The target is a C2 domain-containing protein from Streptomyces, and the binder is an 88-residue minibinder.

Target sequence: MTTGKYRHAIVGIAALLCCAAASPHPSPVNAHTKAVPNLRVTVVGARNLHHEDGLLGKNDPFAVVSVGAQRHRTKTVREAGSAVTWNETFTFTAQSAENDLRLQVLDEDLLKNDLIGQARIPVQDILIGETRESWYSVGEGPKARGEVLLKITGEP

Starting binder sequence: SAEEFPETEALFQRMKAIYEANEDLQEWEQEPAYLEARRQRIRAHVERMSDGEVLYLYRRLKEAGIETIVAGMVLEALEEKMRRRGLQ

Folding the sequences together gives this model.
Amino acid sequence: MTTGKYRHAIVGIAALLCCAAASPHPSPVNAHTKAVPNLRVTVVGARNLHHEDGLLGKNDPFAVVSVGAQRHRTKTVREAGSAVTWNETFTFTAQSAENDLRLQVLDEDLLKNDLIGQARIPVQDILIGETRESWYSVGEGPKARGEVLLKITGEP
Amino acid sequence: SAEEFPETEALFQRMKAIYEANEDLQEWEQEPAYLEARRQRIRAHVERMSDGEVLYLYRRLKEAGIETIVAGMVLEALEEKMRRRGLQ
């Protein structure tokens, strides 16, 4: 017997799995109405900004927030110490439920910006009218270096 | 010379390192508002440079042929100041 019967048996098994697994799972009503609402994000400020090997020197920090291809940045605060205030609000239209809110803090330099820290913030479970206000760590591992205060509101 | 203008030489060496690492501006940094803000910062920096520093950096950049977006902005600012100051 040729590999052709073998292939049909494999396809038959896949079809059986497909029938069992491919029974249309009823999509939650939320999936048809966008699981992630529109977002309003206020980038309030940052604290404890520094690098492990750097001095608590003057930075020119700004923040970048994004959801998928949508990106916004704050103005740069010149010669900030370890803390900065921006108080800038941005809006994002609803995206796939797999998109996190990405946050980066950069030091603006004359020639090239340097990354101070970053975070991924899950937002797929935020409700319309819900506001989350929290400090998010923008460092790596146990030596996290800095936090950013965000206000994240779900909107229709 | 590098010994005469050490801070200016350091600036040139940073521009060269960015170019050699192929680390020009990211796509989002090229949006018009961000480019204009950077151009204004570069102009302000060049305004604080002495005439000697301006001439030194200009010659270094022209000799090196660095082709980054930022190097173009720096050359533009240097040429603008050189015209205003009557520098060769």
């Amino acid at each position: 017997m040729t590999t052709g019967k073998y292939r049909h048996a494999i396809v038959g098994i896949a079809a059986l799995l497909c029938c069992a697994a491919a029974s249309p799972h009823p999509s939650p009503v939320n999936a048809h109405t966008k699981a992630v609402p529109n977002l309003r994000v206020t980038v309030v400020g940052a604290r404890n900004l520094h690098h492990e090997d750097g001095l608590l020197g003057k930075n020119d920090p700004f923040a970048v927030v994004s959801v998928g291809a949508q990106r916004h940045r704050t103005k740069t605060v010149r010669e900030a110490g370890s803390a900065v205030t921006w108080n800038e609000t941005f809006t994002f239209t609803a995206q796939s439920a797999e998109n996190d809110l990405r946050l980066q803090v950069l030091d603006e330099d004359l020639l090239k910006n340097d990354l101070i820290g970053q975070a991924r913030i899950p937002v797929q479970d935020i409700l319309i009218g819900e506001t989350r206000e929290s400090w998010y760590s923008v460092g790596e591992g146990p030596k996290a270096r800095g936090e950013v205060l965000l206000k994240i509101t779900g909107e229709p | 010379s590098a010994e005469e203008f050490p801070e200016t030489e350091a600036l040139f060496q940073r521009m060269k390192a960015i170019y050699e690492a192929n680390e020009d501006l990211q796509e989002w940094e090229q949006e018009p508002a961000y480019l204009e803000a950077r151009r204004q910062r570069i102009r302000a920096h060049v305004e604080r440079m002495s005439d000697g520093e301006v001439l030194y950096l200009y010659r270094r950049l022209k000799e090196a042929g660095i082709e980054t977006i930022v190097a173009g902005m720096v050359l533009e600012a240097l040429e603008e100041k050189m015209r205003r100051r009557g520098l060769q």

Everything said here about structure and binding comes from computed models and their scores; none of it has been measured in an experiment.

The first design makes three changes to the starting binder: I18L, R38H and I42R. I18 sits on helix 1 and packs against L111 and K112 of the target. R38, on helix 2, hydrogen-bonds to the backbone of D109 and L110 and also to N113. I42, one turn further along helix 2, packs on L110. The short version for I18L/R38H/I42R: likely much worse binding, so the starting binder remains the running best. The model doesn't place this variant reliably, so its new contacts can't be read. One plausible reason is that R42 brings a charge to a spot where isoleucine had met a leucine, though the three changes can't be separated.

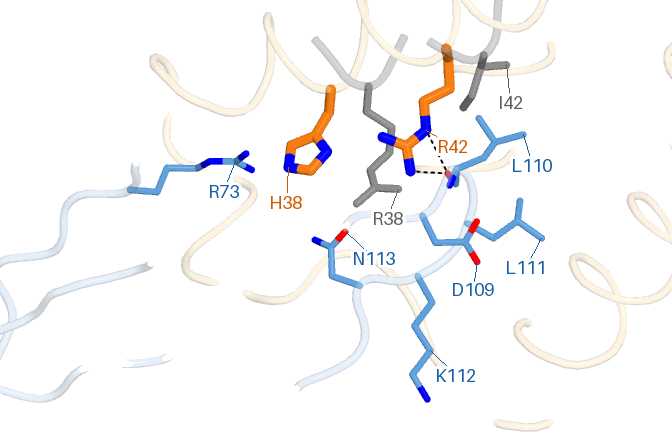
Close-up of R38H and I42R, with the old side chains in gray, the new ones in orange and target residues R73, D109, L110, L111, K112 and N113 in blue. Throughout, dashed lines are the polar contacts of just the one model drawn; a bond that most other predictions lack is treated as absent in the text.

The next design, again built on the starting binder, combines R14F, R38Y and I42V. R14, on helix 1, forms a salt bridge with D109 and packs on L111. R38 and I42 have the roles just described. R14F/R38Y/I42V in the binder: likely a far poorer binder than the running best, which stays unchanged. Again the pose is too uncertain to say what the new side chains touch. Two arginines beside an acidic, polar stretch of the target are lost together, and that probably hurts, but the design doesn't show which change matters most.

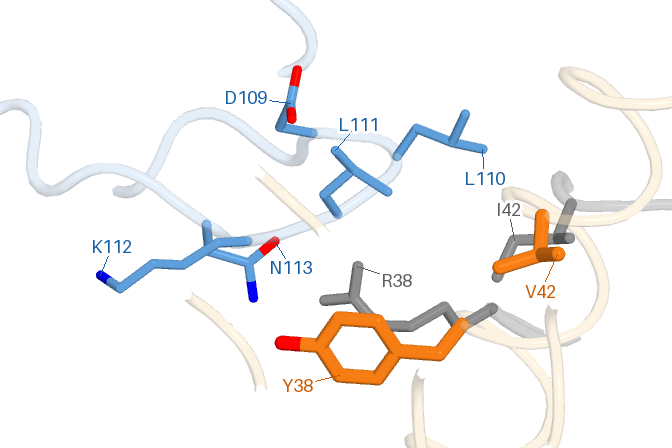
Close-up of R38Y and I42V, with the variant laid onto the earlier design's pose and target residues D109, L110, L111, K112 and N113 drawn.

Now a single change, Y34K. Y34 is on helix 2, and its ring packs on R73 of the target. Binding strength for the Y34K variant seems far lower than for the running best, by prediction, and the starting binder is kept. There is no trustworthy pose to inspect. The likely problem is charge: lysine puts a positive group where the target already presents the positive R73.

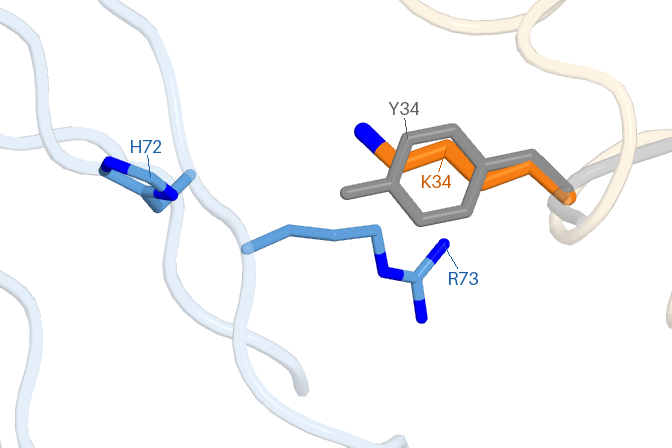
Close-up of Y34K, with the variant laid onto the earlier design's pose and target residues H72 and R73 drawn.

The same position is changed again, this time to phenylalanine: Y34F. This keeps the ring and removes only the hydroxyl. Under Y34F, the interface with the target is predicted to become stronger, and this design becomes the running best. F34 now packs on F62, V64, R71 and R73, where the tyrosine had met only R73. Elsewhere, L11 gains L110, E31 gains R71, and W28 trades F62 for L106, while E23 loses K112. A plain hydrophobic ring probably suits F62 and V64 better than one carrying a polar group.

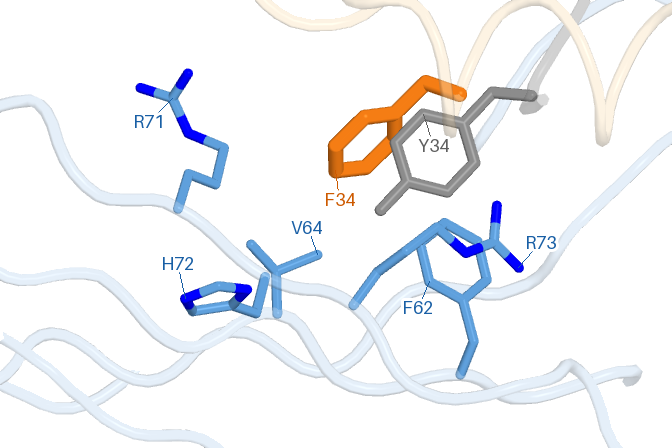
Close-up of Y34F, with target residues F62, V64, R71, H72 and R73 drawn.

On top of Y34F come L25H, A33L and A37G. None of the three residues does much at the interface: L25, in a loop, just grazes L111; A33, on helix 2, has no lasting contact; and A37, also on helix 2, lightly brushes R73 and E108. With L25H/A33L/A37G, the binder is expected to bind less tightly, and the Y34F design stays the running best. None of the new side chains holds a steady contact, and E31 no longer packs on R71. The added glycine may loosen helix 2, since glycine is a poor helix former, but the group can't be untangled.

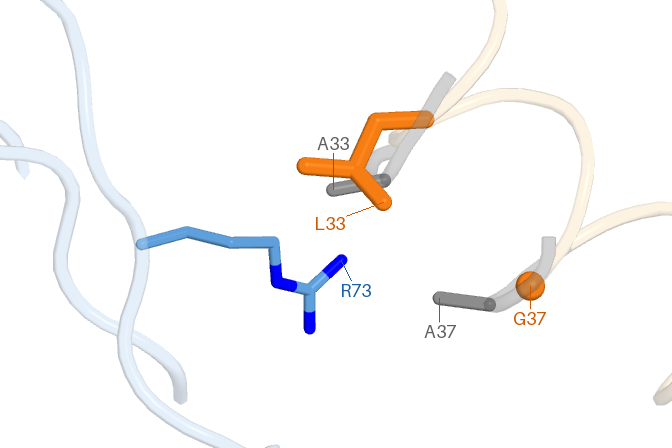
Close-up of A33L and A37G, with target residue R73 drawn.

The next three changes are E31W, R41N and H45I. E31, in the loop before helix 2, packs on R71 and forms a salt bridge with it. R41 is a busy helix 2 residue: it has salt bridges with D60 and E108, a hydrogen bond to the backbone of E108, and packing on E108, D109 and L110, despite lying close to the like-charged R78. H45 packs on L110. The short version for E31W/R41N/H45I: likely much worse binding, with the running best unchanged. The model gives no dependable pose. Two charged side chains with oppositely charged partners are replaced by neutral ones, which is a reasonable suspect for the drop.

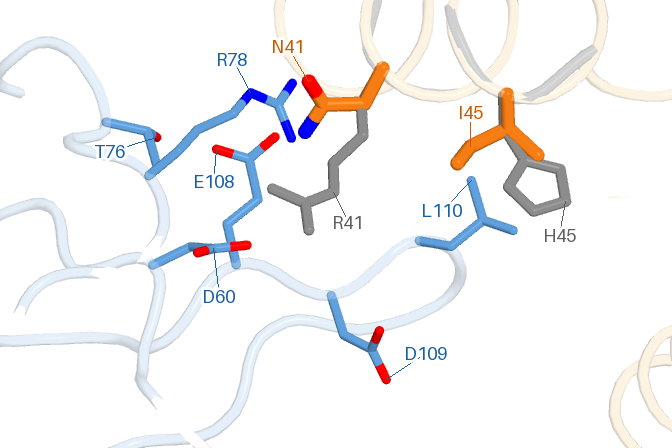
Close-up of R41N and H45I, with the variant laid onto the earlier design's pose and target residues D60, T76, R78, E108, D109 and L110 drawn.

Position 34 is changed once more, with F34L. The phenylalanine it replaces packs on F62, V64, R71 and R73. F34L in the binder: likely a far poorer binder than the running best, so F34 stays. L34 makes only a glancing contact with R73. The effect reaches neighbours too: R38 and R41 both stop packing on L110, and R41 loses its hydrogen bond to the backbone of E108. Leucine is also hydrophobic, so the smaller, non-aromatic side chain seems unable to replace the ring.

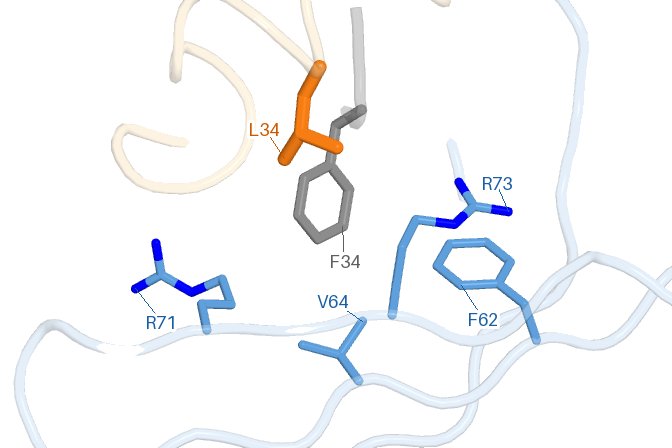
Close-up of F34L, with target residues F62, V64, R71 and R73 drawn.

W28Y is next. W28 is in the loop between helices 1 and 2, and in the running best it packs on L106. Binding strength for the W28Y variant seems higher than for the running best, again by prediction, and the change is carried forward. Y28 packs on R71 instead of L106. The smaller ring may simply fit more easily here, and an aromatic face is a good partner for an arginine.

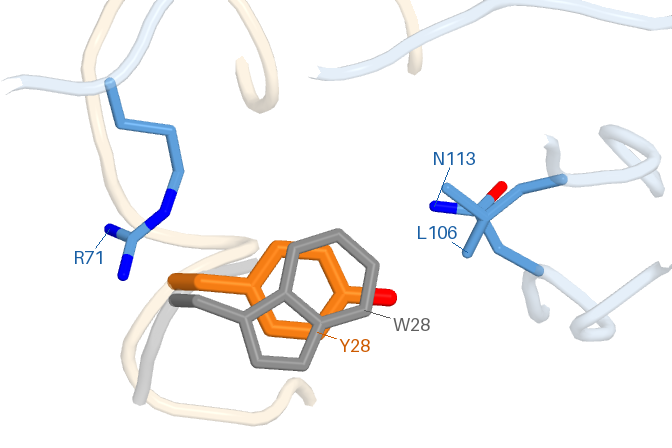
Close-up of W28Y, with target residues R71, L106 and N113 drawn.

V74F tests helix 4, where V74 has no steady contact with the target. Under V74F, the interface with the target is predicted to become neither stronger nor weaker, and the running best keeps its valine. F74 does reach the target and packs on L110. However, R38 stops packing on L111 and I42 stops packing on L110, so the new contact is probably offset by those losses.

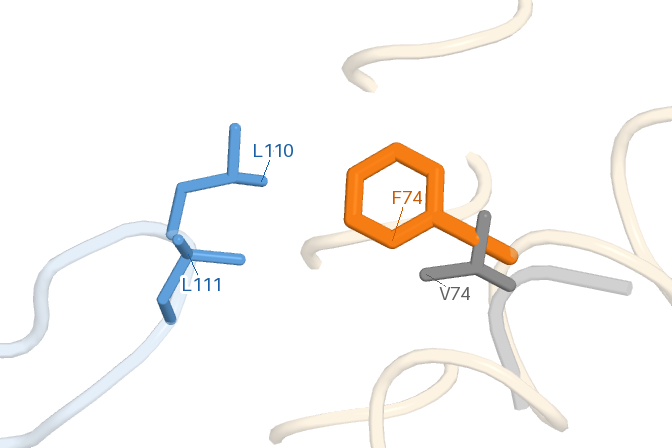
Close-up of V74F, with target residues L110 and L111 drawn.

E29M returns to the loop before helix 2. E29 hydrogen-bonds to N113 of the target. With E29M, the binder is expected to bind much less tightly, and E29 is retained. M29 still packs on N113, but it can't hydrogen-bond through its side chain as glutamate does, so a polar partner is probably left unsatisfied.

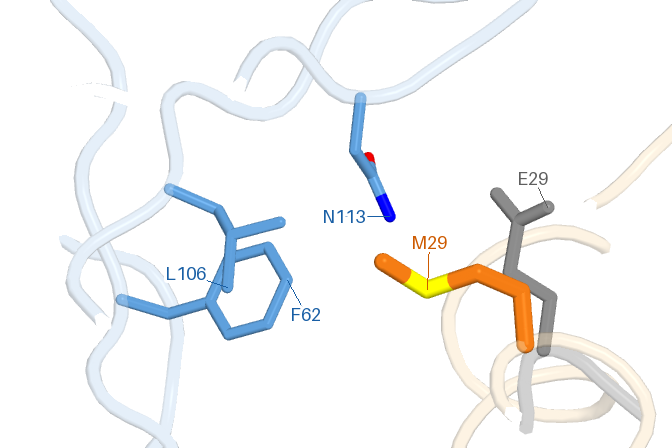
Close-up of E29M, with target residues F62, L106 and N113 drawn.

The next design brings V74F back, together with R14S and M15I on helix 1. R14 has its salt bridge with D109 and packs on L111, M15 also packs on L111, and V74 still touches nothing steadily. The short version for R14S/M15I/V74F: likely better binding, and all three changes enter the running best. S14 hardly contacts L111, I15 packs on it, and F74 packs on both L110 and L111; R38 and I42 each lose their packing on L110. V74F made no difference alone, so the gain probably depends on the helix 1 changes or on the combination. The loss of a salt bridge is evidently tolerated in this setting.

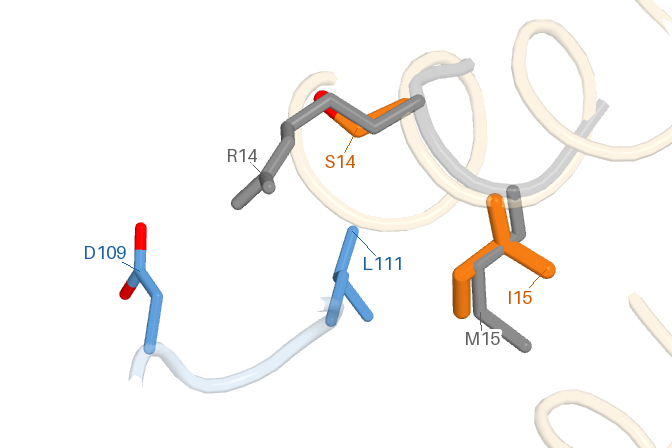
Close-up of R14S and M15I, with target residues D109 and L111 drawn.

I42P follows. In the running best, I42 only skims L110. I42P in the binder: likely a far poorer binder than the running best, and the isoleucine stays. P42 touches L110 just as lightly, so the local contact isn't the issue. Around it, L11 loses L110, A33 loses R73 and R38 loses its hydrogen bond to N113, although E23 and R38 pick up salt bridges with K112 and E108, and F34 packs on H72. Proline is a helix breaker, so it probably disturbs helix 2, which carries many of the contacts.

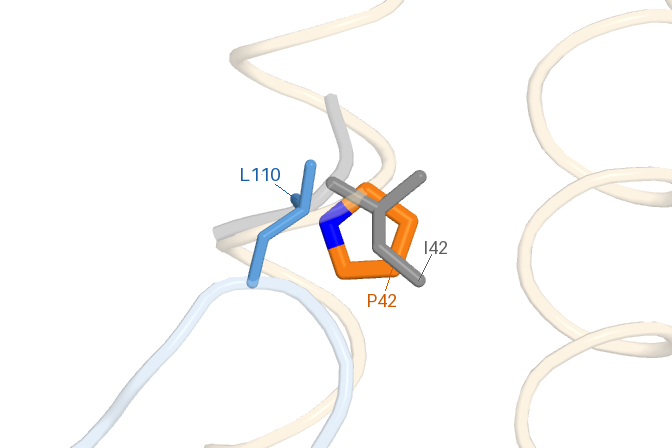
Close-up of I42P, with target residue L110 drawn.

A37M puts a long side chain where a small alanine lightly brushes R73 and E108. Binding strength for the A37M variant seems far lower than for the running best, as modelled, so A37 is kept. M37 packs on F62, R73 and E108, and R38 gains L110, yet E31 and A33 lose their packing on R71 and R73. The extra bulk probably pushes its surroundings out of place, so more local contact doesn't mean a better interface.

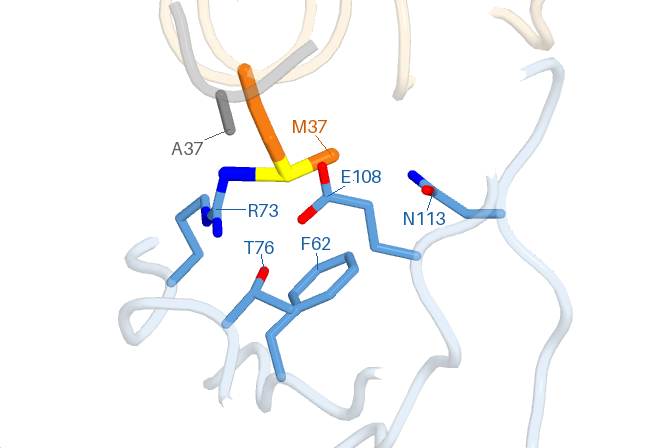
Close-up of A37M, with target residues F62, R73, T76, E108 and N113 drawn.

L25I is a subtle swap in the loop, at a residue with no steady target contact. Under L25I, the interface with the target is predicted to become much weaker, and L25 remains. I25 has no steady contact either, and no other contact changes. The contacts don't explain this result.

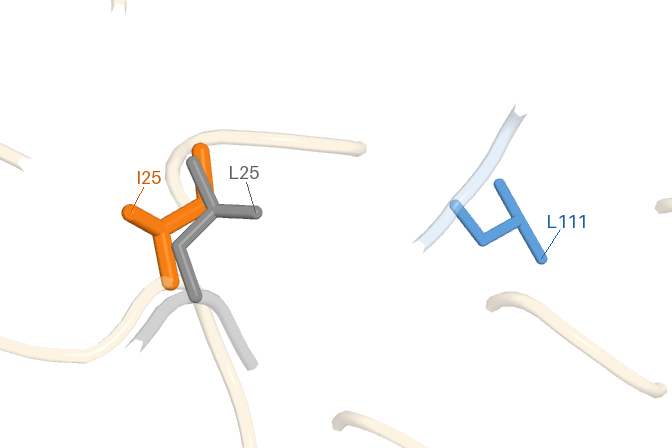
Close-up of L25I, with target residue L111 drawn.

Y28N, F34L and R41Q now come together. Y28 packs on R71, F34 on V64, R71 and R73, and R41 keeps its salt bridge with D60, its hydrogen bond to the backbone of E108 and its packing on E108, D109 and L110. With Y28N/F34L/R41Q, the binder is expected to bind much less tightly, and the running best stands. The pose is too unsure to read. Two aromatic rings and a positive charge disappear at once; F34L was already harmful alone, but the shares of the other two are unknown.

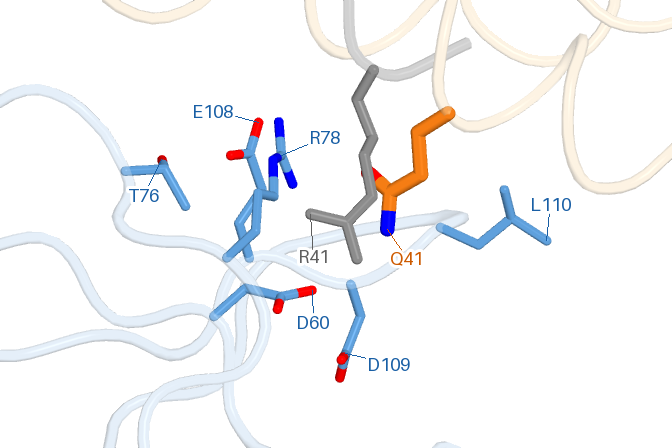
Close-up of R41Q, with target residues D60, T76, R78, E108, D109 and L110 drawn.

I15P changes the helix 1 isoleucine that packs on L111. The short version for I15P: likely much worse binding, with I15 retained. No reliable pose emerges. As at position 42, proline inside a helix probably disrupts the helix itself.

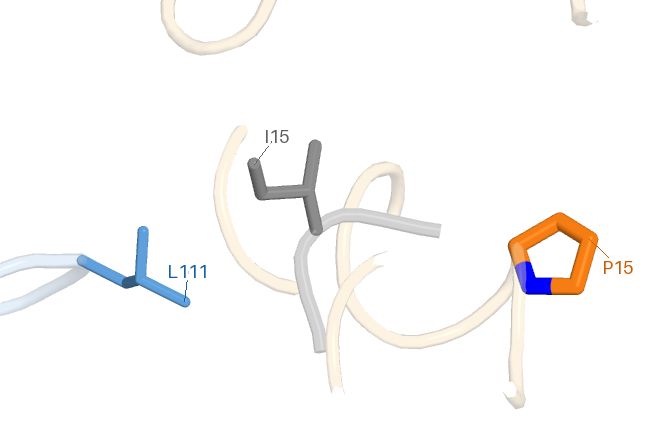
Close-up of I15P, with the variant laid onto the earlier design's pose and target residue L111 drawn.

The next combination is S14E, E31T and F34L. S14 barely meets L111, E31 packs on R71 and forms a salt bridge with it, and F34 packs on V64, R71 and R73. S14E/E31T/F34L in the binder: likely a far poorer binder than the running best, which is unchanged. E14 packs on L111, T31 has no steady contact, and L34 keeps only R73. I18 and E23 gain K112 and I42 gains L110, while L11, A33 and R38 lose packing on L110, R73 and K112. Losing both the ring and the acidic partner of R71 probably outweighs the gains.

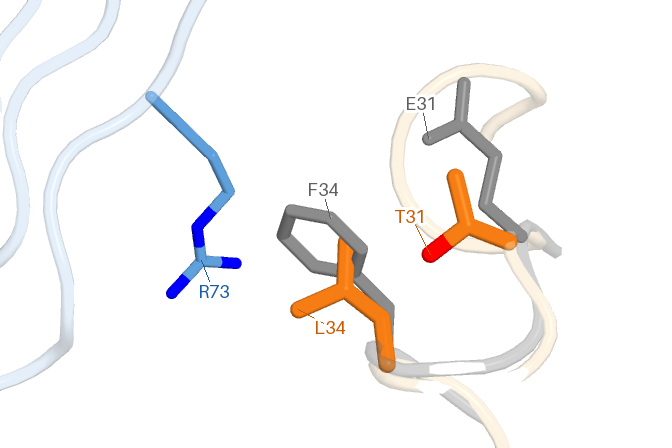
Close-up of F34L and E31T, with the old binder laid onto the new pose and target residue R73 drawn.

Y28L removes the ring at position 28, where the tyrosine packs on R71. Binding strength for the Y28L variant seems lower than for the running best, by prediction, so Y28 stays. L28 still packs on R71, and E29 gains packing on N113 and a hydrogen bond to its backbone, but F34 no longer packs on R71. Leucine probably makes a poorer partner for arginine than an aromatic ring does.

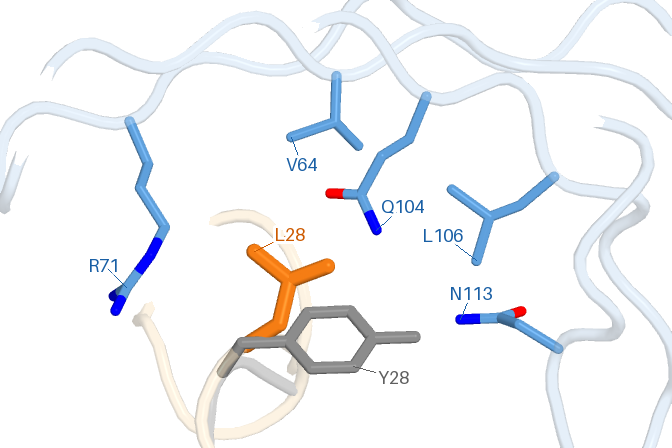
Close-up of Y28L, with target residues V64, R71, Q104, L106 and N113 drawn.

The overall best is therefore the design carrying R14S, M15I, W28Y, Y34F and V74F, predicted to be a far better binder than the starting one.

Final binder sequence: SAEEFPETEALFQSIKAIYEANEDLQEYEQEPAFLEARRQRIRAHVERMSDGEVLYLYRRLKEAGIETIVAGMFLEALEEKMRRRGLQ

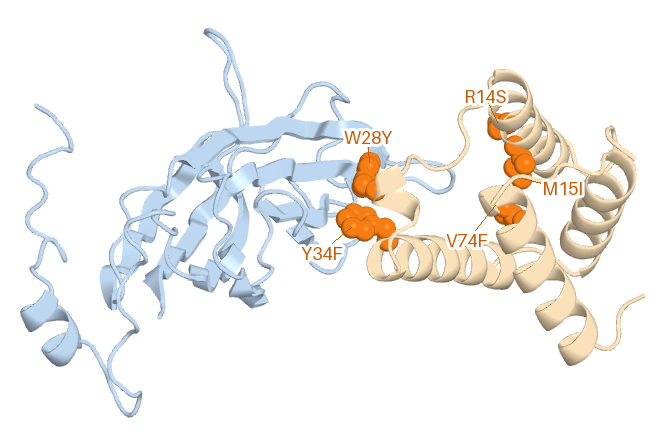
The whole final complex, with the target in pale blue, the binder in pale orange and the side chains that differ from the start shown as orange spheres.

What the predictions favor on this target is a binder whose helix 2, and the loop before it, match a mixed surface. Position 34 is the clearest case: it wants phenylalanine against V64, R71 and R73, with tyrosine weaker and lysine or leucine much worse. Position 28 also favors an aromatic, tyrosine over tryptophan or leucine. E29 should stay able to hydrogen-bond to N113. E31 pairs with R71, and R38 and R41 serve the polar and acidic stretch around D60, E108, D109 and N113; replacing these three goes badly, but only ever in combination, so their individual weight is uncertain.

L110 and L111 want hydrophobic side chains, supplied by L11, I15, I18 and F74. The benefit of S14, I15 and F74 is seen only as a group, and F74 alone is neutral. Things to avoid are proline at positions 15 and 42, a bulky side chain at position 37, and added positive charge facing R73. Position 25 is best left as leucine, even though the contacts don't show why.